# Mutating a minibinder against CyaY

A tryptophan sat on one strand of our target, its broad ring sharing the binding site with isoleucines and a scattering of charged side chains. The target was the iron donor protein CyaY from Acidiferrobacter sp., and its partner was a helical minibinder of 74 residues. Every structure and binding effect here was predicted, and none was measured.

Target sequence: MISNGDYERQAHAMLERIEQAIETHAPEIEFETEDEILTLEFPDDSRIIINKQRPLKQIWLAARAGGFHYDYDSAAQQWVRDGGHELLADLETFASRQLQKPVRLR

Starting binder: SFIEALPKMLQVYIEKADKRIRDEFEKAKNAIDDNDKAIELFENVLEAIKDQPRPIVILAKIIISDLKKRKRNQ

The predicted pose of the binder on its target:
């Protein structure tokens, strides 16, 4: 089980990584972070919400495709959900659909 | 769907709240497909949780904002 301190570091790093990637690769997507909640706003007024769920030591993502819950895999150094789906790869897929063009985040 | 996923994010925080708040939240969730009723009921939830930690309040506000957008685009 990931420690509270490790969770905070890894979750913070992931949200920062997402923000930086959007600024670099997909500046059409507006974002705002407030109190552990990262909100992505798309030109069609759709959103993706990514938030730290500290009580569960998870990151949760809400998109047009649905809701997804990620745990930190320390060996892989990735945030993953059931089936081995990695958070950034999922976000690329969901954001590409909502932006209606390819989105890369790494 | 996005609007079905958002209340689940809020529910993680609500499940430890008073029974009255939990009951009000369940009413709001059950009305999610009726824009006017869902907006009214989630505004009641927001009022009931206004003194809770900031993330809880923000999630409730996002739900209401999104429902209002959905209503305007009907």
């Amino acid at each position: 089980m990931i420690s509270n301190g490790d969770y905070e570091r890894q979750a913070h790093a992931m949200l920062e990584r997402i923000e930086q990637a959007i600024e670099t690769h997909a500046p059409e997507i507006e974002f705002e972070t407030e109190d552990e909640i990262l909100t992505l706003e798309f030109p069609d007024d759709s959103r993706i919400i990514i938030n730290k769920q500290r009580p569960l030591k998870q990151i949760w993502l809400a998109a047009r495709a649905g809701g997804f819950h990620y745990d930190y895999d320390s060996a892989a150094q990735q945030w993953v959900r059931d089936g081995g789906h990695e958070l950034l790869a999922d976000l690329e897929t969901f954001a590409s659909r909502q932006l209606q063009k390819p989105v890369r985040l790494r | 769907s996005f609007i079905e996923a958002l209340p689940k994010m809020l529910q993680v925080y609500i499940e430890k709240a008073d029974k009255r708040i939990r009951d009000e939240f369940e009413k709001a969730k059950n009305a999610i497909d009726d824009n006017d009723k869902a907006i009214e009921l989630f505004e009641n939830v927001l009022e009931a949780i206004k003194d809770q930690p900031r993330p809880i309040v923000i999630l409730a506000k996002i739900i209401i904002s999104d429902l209002k957008k959905r209503k305007r685009n009907q």

Let us get our bearings. The binder's first helix laid F2, L6, M9 and V12 across the surface around target I49, W60 and A62. Its fourth helix covered target I37 and I49, with binder R54 meeting target E34 and D35 at one end, and binder D66 meeting target R47 at the other. A script chose the mutations, and each trial was compared with the template, meaning the best design so far.

## Trial 1: S1A, R54D, S65A

With S1A, R54D and S65A, predicted affinity decreased sharply, and the binder could not be placed reliably. Binder R54 had formed salt bridges with target E34 and D35, which would probably repel an aspartate. But S65A also removed a hydroxyl that had bonded to target R47, so we cannot assign the blame.

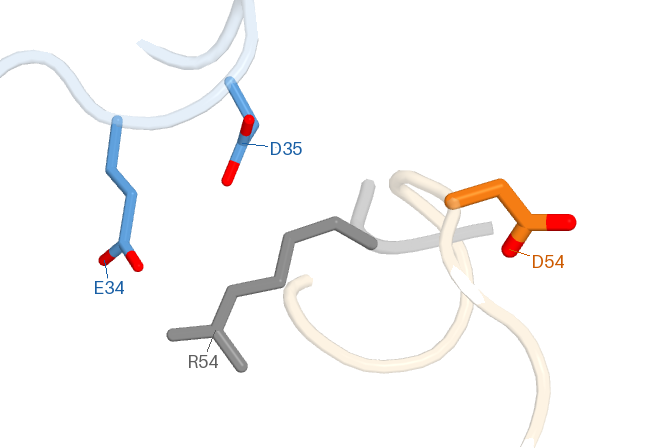
Binder R54D overlaid on the template pose, with the old side chain gray, the new one orange, and target E34 and D35 blue. Throughout, dashed lines are the polar contacts of just the one model drawn; a bond that most other predictions lack is treated as absent in the text.

## Trial 2: V12T, L59F, K69E

V12T, L59F and K69E brought a large decrease in predicted affinity. No dependable complex emerged. Threonine added polarity where valine had touched target L56 and W60, phenylalanine may have crowded target I37, and glutamate reversed a charge that had paired with target E41.

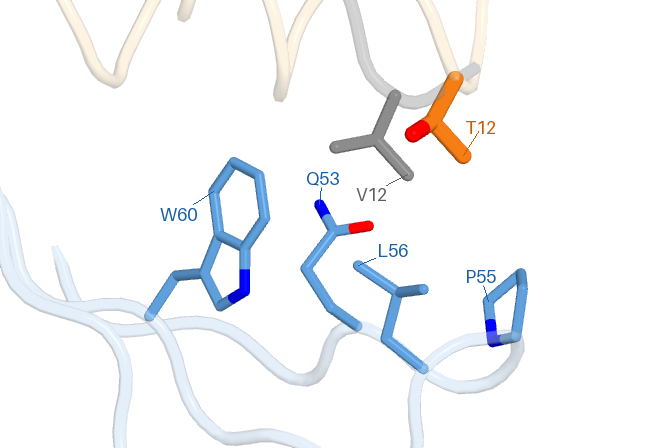
Binder V12T beside target Q53, P55, L56 and W60.

## Trial 3: L59A

L59A alone greatly decreased predicted affinity, leaving the binding mode uncertain. The leucine had rested against target I37, and alanine was presumably too short to preserve that hydrophobic contact.

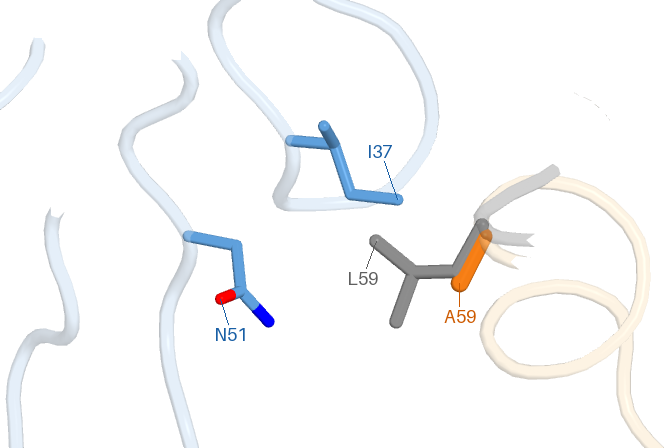
Binder L59A overlaid on the template pose, near target I37 and N51.

## Trial 4: P55Q

After P55Q, predicted affinity was essentially unchanged. The proline had leaned on target D35, whereas glutamine met target I37 and hydrogen-bonded to the target K52 backbone. Binder Y13 also reached the target's own P55. The new contacts brought no clear benefit, and the template stayed.

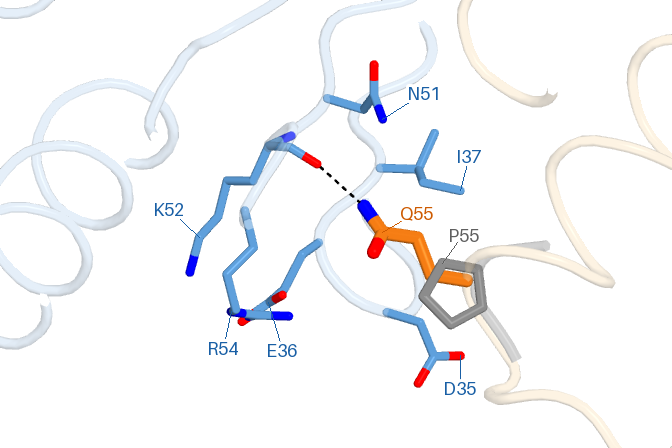
Binder P55Q among target D35, I37, N51 and K52.

## Trial 5: F2K

Predicted affinity decreased steeply with F2K, and no convincing pose remained. The phenylalanine had nestled among target R47, I49, A62 and A63. A flexible, charged lysine was probably a poor cover for that largely nonpolar patch.

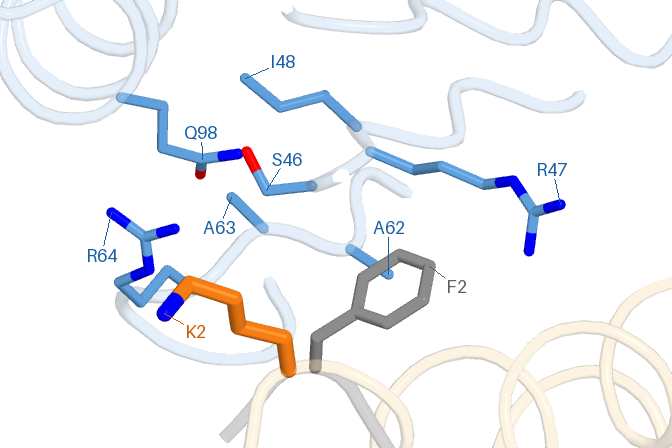
Binder F2K overlaid on the template pose, near target R47, A62 and A63.

## Trial 6: M9N, V12Y, R54S

Together, M9N, V12Y and R54S decreased predicted affinity. Asparagine bonded to target N51 but gave up methionine's packing against target I49, L61 and A62. Tyrosine touched target P55 in place of L56 and W60, while serine traded the arginine's salt bridges for a hydrogen bond to target D35. Lost hydrophobic coverage was a plausible cause, though no mutation was isolated.

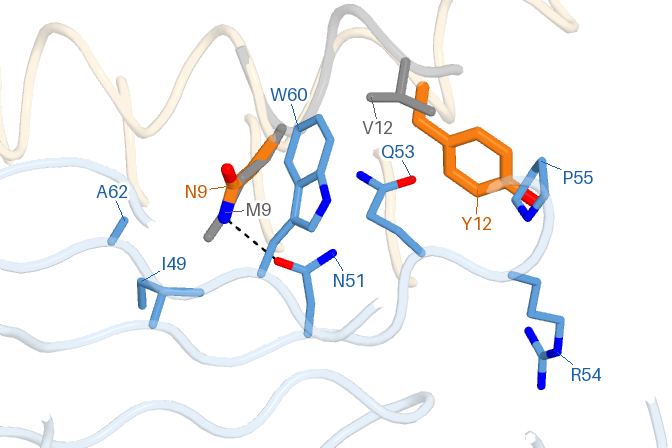
Binder M9N and V12Y with target I49, N51, Q53, P55 and W60.

## Trial 7: L6W

L6W caused a large decrease in predicted affinity. Leucine had lain against target I49, where a tryptophan may not have fitted, although there was no trustworthy pose to check.

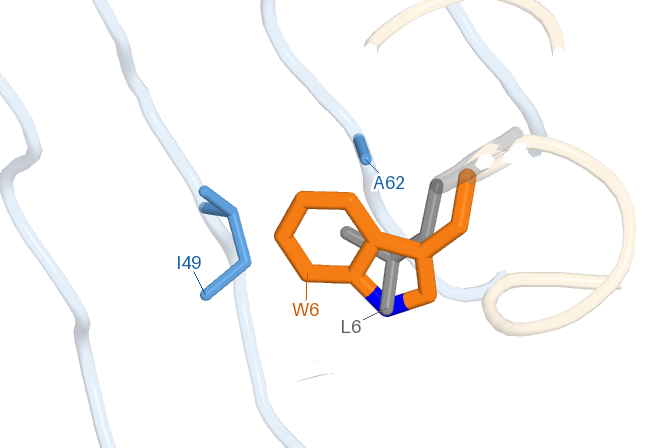
Binder L6W overlaid on the template pose, beside target I49 and A62.

## Trial 8: S1F, F2M, D66N

Under S1F, F2M and D66N, predicted affinity decreased greatly, and the docking became uncertain. The binder lost its aromatic ring beside target I49 and its negative charge opposite target R47, while gaining bulk at its tip. Any of these could have mattered.

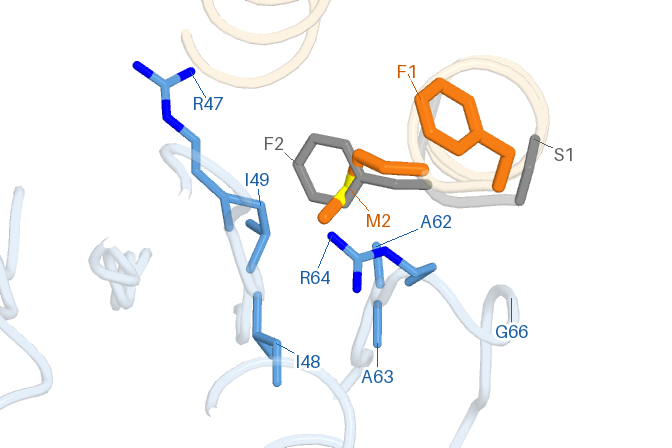
Binder F2M and S1F near target R47, I49, A62 and R64.

## Trial 9: Q52L, P55Q, D66E

With Q52L, P55Q and D66E, predicted affinity increased greatly, and all three entered the template. Binder Q55 again met target I37 and the K52 backbone, now adding a hydrogen bond to target N51. Binder E66 kept the salt bridge to target R47, while binder position 52 had no lasting contact before or after.

Elsewhere, binder Y13 gained target P55, binder A5 left target A62, and binder F2 lost its backbone bond to target A63. Remember that P55Q alone had been neutral. Perhaps the longer acid or the altered loop let the glutamine settle better, but the credit belonged to the combination.

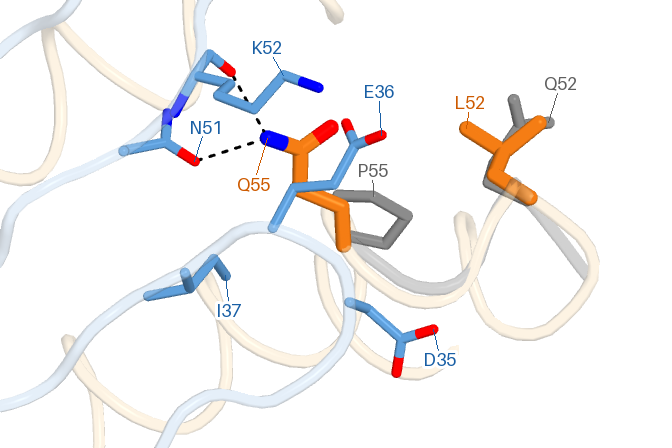
Binder P55Q and Q52L with target D35, I37, N51 and K52.

## Trial 10: I58P

I58P sharply decreased predicted affinity. Proline touched target E34, D35 and I37 just as isoleucine had, though binder R54 lost its salt bridge to target E34. Proline lacks a backbone amide hydrogen, so strain in the fourth helix was a likely explanation.

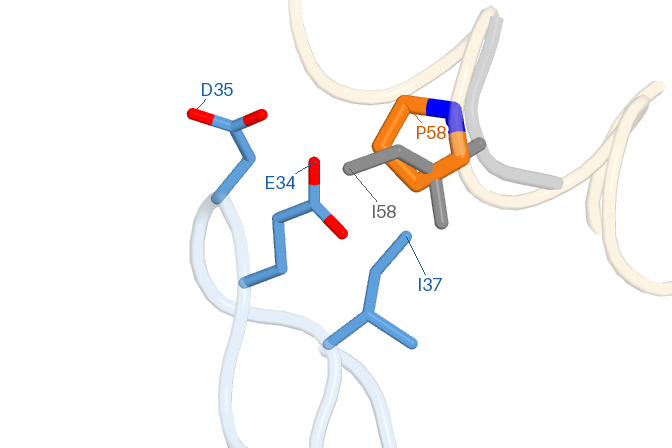
Binder I58P against target E34, D35 and I37.

## Trial 11: Y13I, R54V, E66V

A large decrease in predicted affinity followed Y13I, R54V and E66V, with no credible complex. These nonpolar side chains could reproduce neither the tyrosine's bond to the target K52 backbone nor the salt bridges to target E34, D35 and R47. Their separate costs remained unknown.

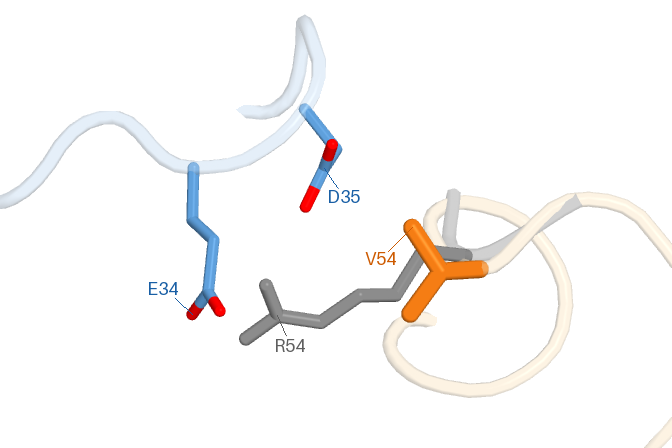
Binder R54V overlaid on the template pose, near target E34 and D35.

## Trial 12: V12K, R20F, K69I

Predicted affinity decreased heavily with V12K, R20F and K69I, and the pose was unresolved. Lysine brought charge to where valine had met target L56 and W60, making it one suspect. Binder K69 had also bonded to the target D45 backbone, whereas binder R20 had no regular partner on the target.

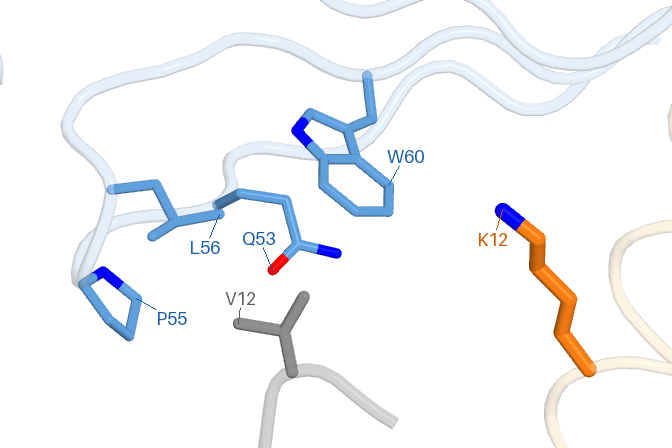
Binder V12K overlaid on the template pose, beside target Q53, P55, L56 and W60.

## Trial 13: M9L, R54K, E66P

M9L, R54K and E66P greatly decreased predicted affinity and left no reliable pose. Proline removed the acid facing target R47 and may have disrupted the helix. Branched leucine might also have fitted poorly where methionine had stretched between target I49 and W60.

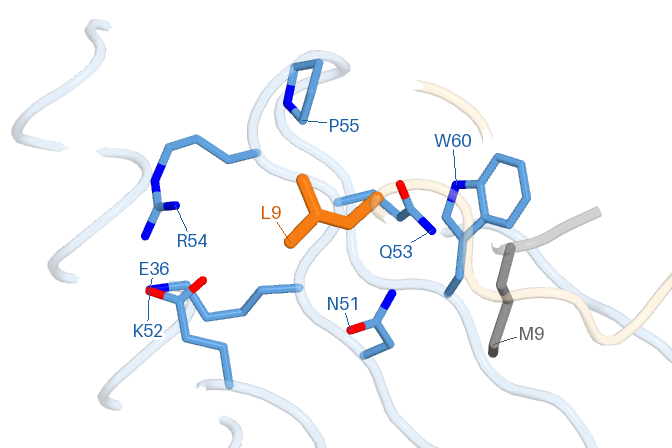
Binder M9L overlaid on the template pose, near target N51, Q53 and W60.

## Trial 14: S1W

For S1W, the result was a large decrease in predicted affinity. Serine had only grazed target A63, R64 and G66, and tryptophan still brushed the latter two. The contacts did not explain this loss.

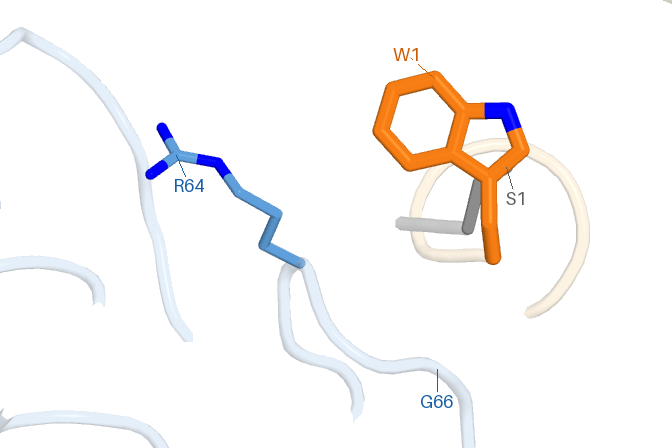
Binder S1W near target R64 and G66.

## Trial 15: Y13E

Y13E decreased predicted affinity. Glutamate stayed against target Q53 but lost the bond to the target K52 backbone, and neither it nor binder V12 now touched target P55. The tyrosine's ring and hydroxyl apparently offered packing and reach that an acid could not.

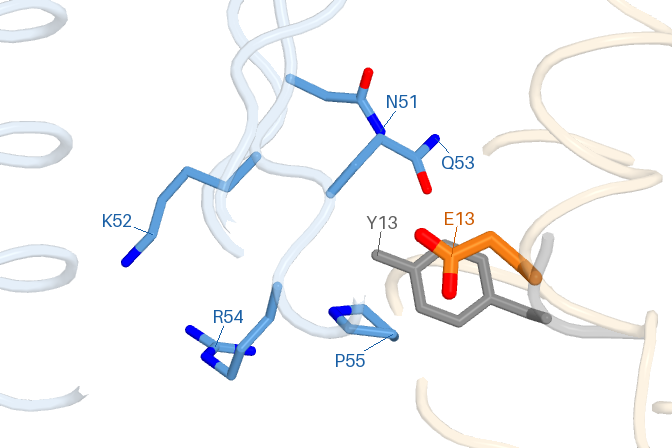
Binder Y13E with target N51, K52, Q53 and P55.

## Trial 16: N35D

N35D increased predicted affinity and joined the template. This position on the binder's third helix made no persistent target contact in either form. Binder Y13 gained a hydrogen bond to target Q53, while binder V12 lost touch with that residue. The effect was presumably indirect, and its cause was unclear.

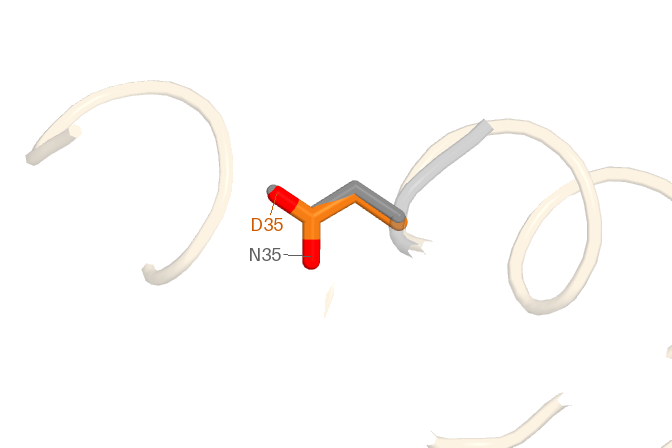
Binder N35D, with no target residue close enough to draw.

## Trial 17: K8W, L59G, E66W

With K8W, L59G and E66W, predicted affinity decreased steeply, and the binder found no clear placement. Glycine removed the side chain covering target I37 and N51, echoing L59A, and E66W removed the charge paired with target R47. Binder K8 had merely skimmed target Q53 and W60, so its part was harder to judge.

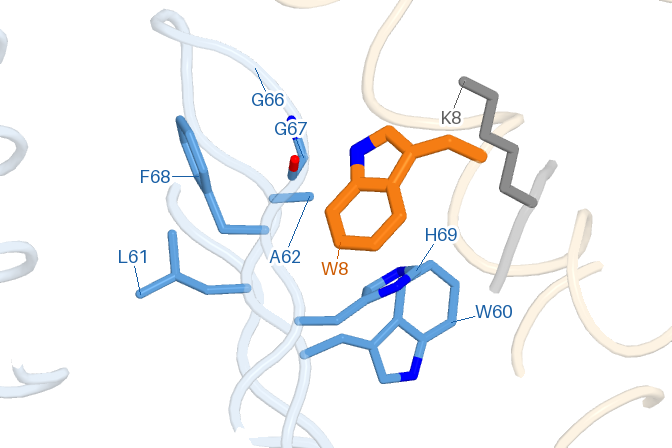
Binder K8W near target W60, L61 and A62.

## Trial 18: R54K

Predicted affinity held about level with R54K, and the template kept its arginine. Lysine still lay against target D35, but the salt bridges to target E34 and D35 were gone. Those bridges therefore seemed dispensable, at least while a positive charge remained nearby.

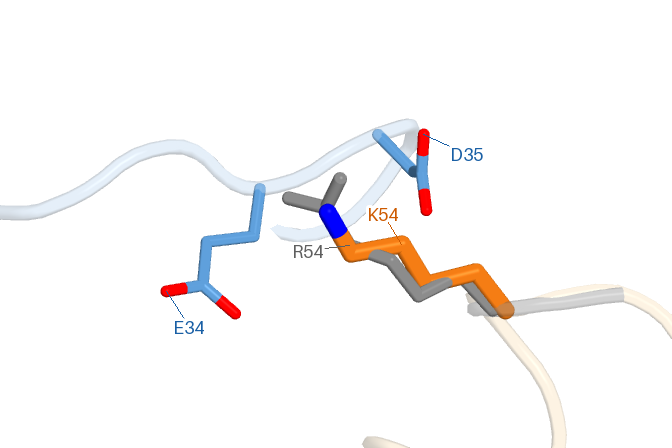
Binder R54K beside target E34 and D35.

## Trial 19: P7V

An increase in predicted affinity came with P7V, which was kept. Neither residue steadily touched the target, but binder A5 and L6 now reached target A62, and binder Y13 exchanged its hydrogen bond to target Q53 for one to target N51. Removing proline may have let the first helix sit more regularly.

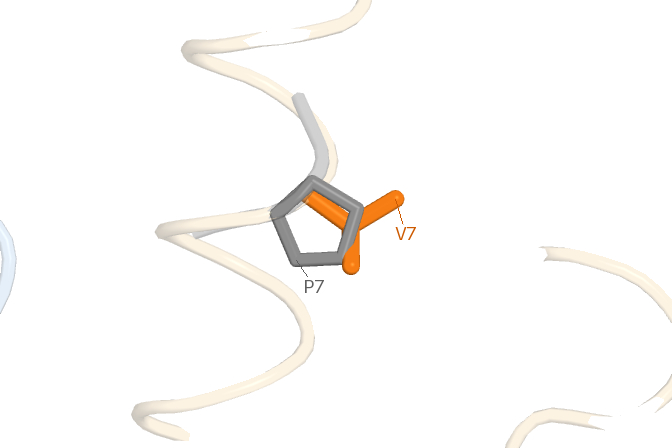
Binder P7V, with no target residue within drawing range.

## What this target wanted

The best design carried P7V, N35D, Q52L, P55Q and D66E, and its predicted affinity was far above that of the starting binder, with a confidently modelled interface.

Final binder: SFIEALVKMLQVYIEKADKRIRDEFEKAKNAIDDDDKAIELFENVLEAIKDLPRQIVILAKIIISELKKRKRNQ

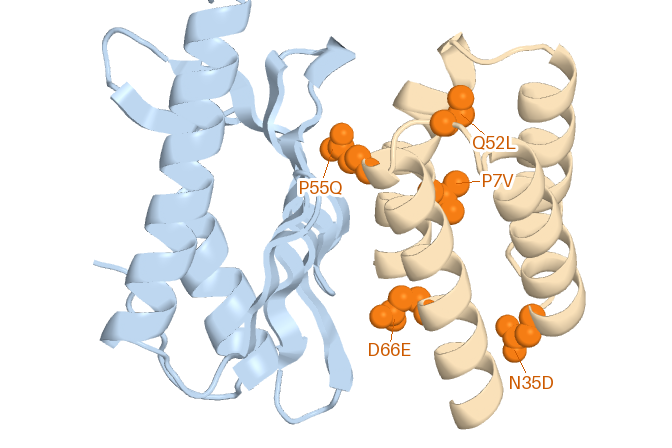
The whole final complex, with the target pale blue, the binder pale orange and side chains that differ from the start as orange spheres.

So what should we take away? On the binder's first helix, the predictions favored aromatic F2 and moderately sized L6 over target I49 and A62, with Y13 bonding to target N51 and the K52 backbone. Nonpolar binder M9 and V12 covered target W60, although they were only ever mutated alongside other positions.

On the binder's fourth helix, they favored hydrophobic I58 and L59 against target I37, and arginine or lysine at binder position 54 near target E34 and D35. Binder Q55 near target N51 and binder E66 opposite target R47 were favored as a set with binder L52. Away from the contacts, binder V7 and D35 each helped.

The predictions argued against proline at binder positions 7 and 58, lysine at 2, glutamate at 13, tryptophan at 1 or 6, and a small side chain at 59.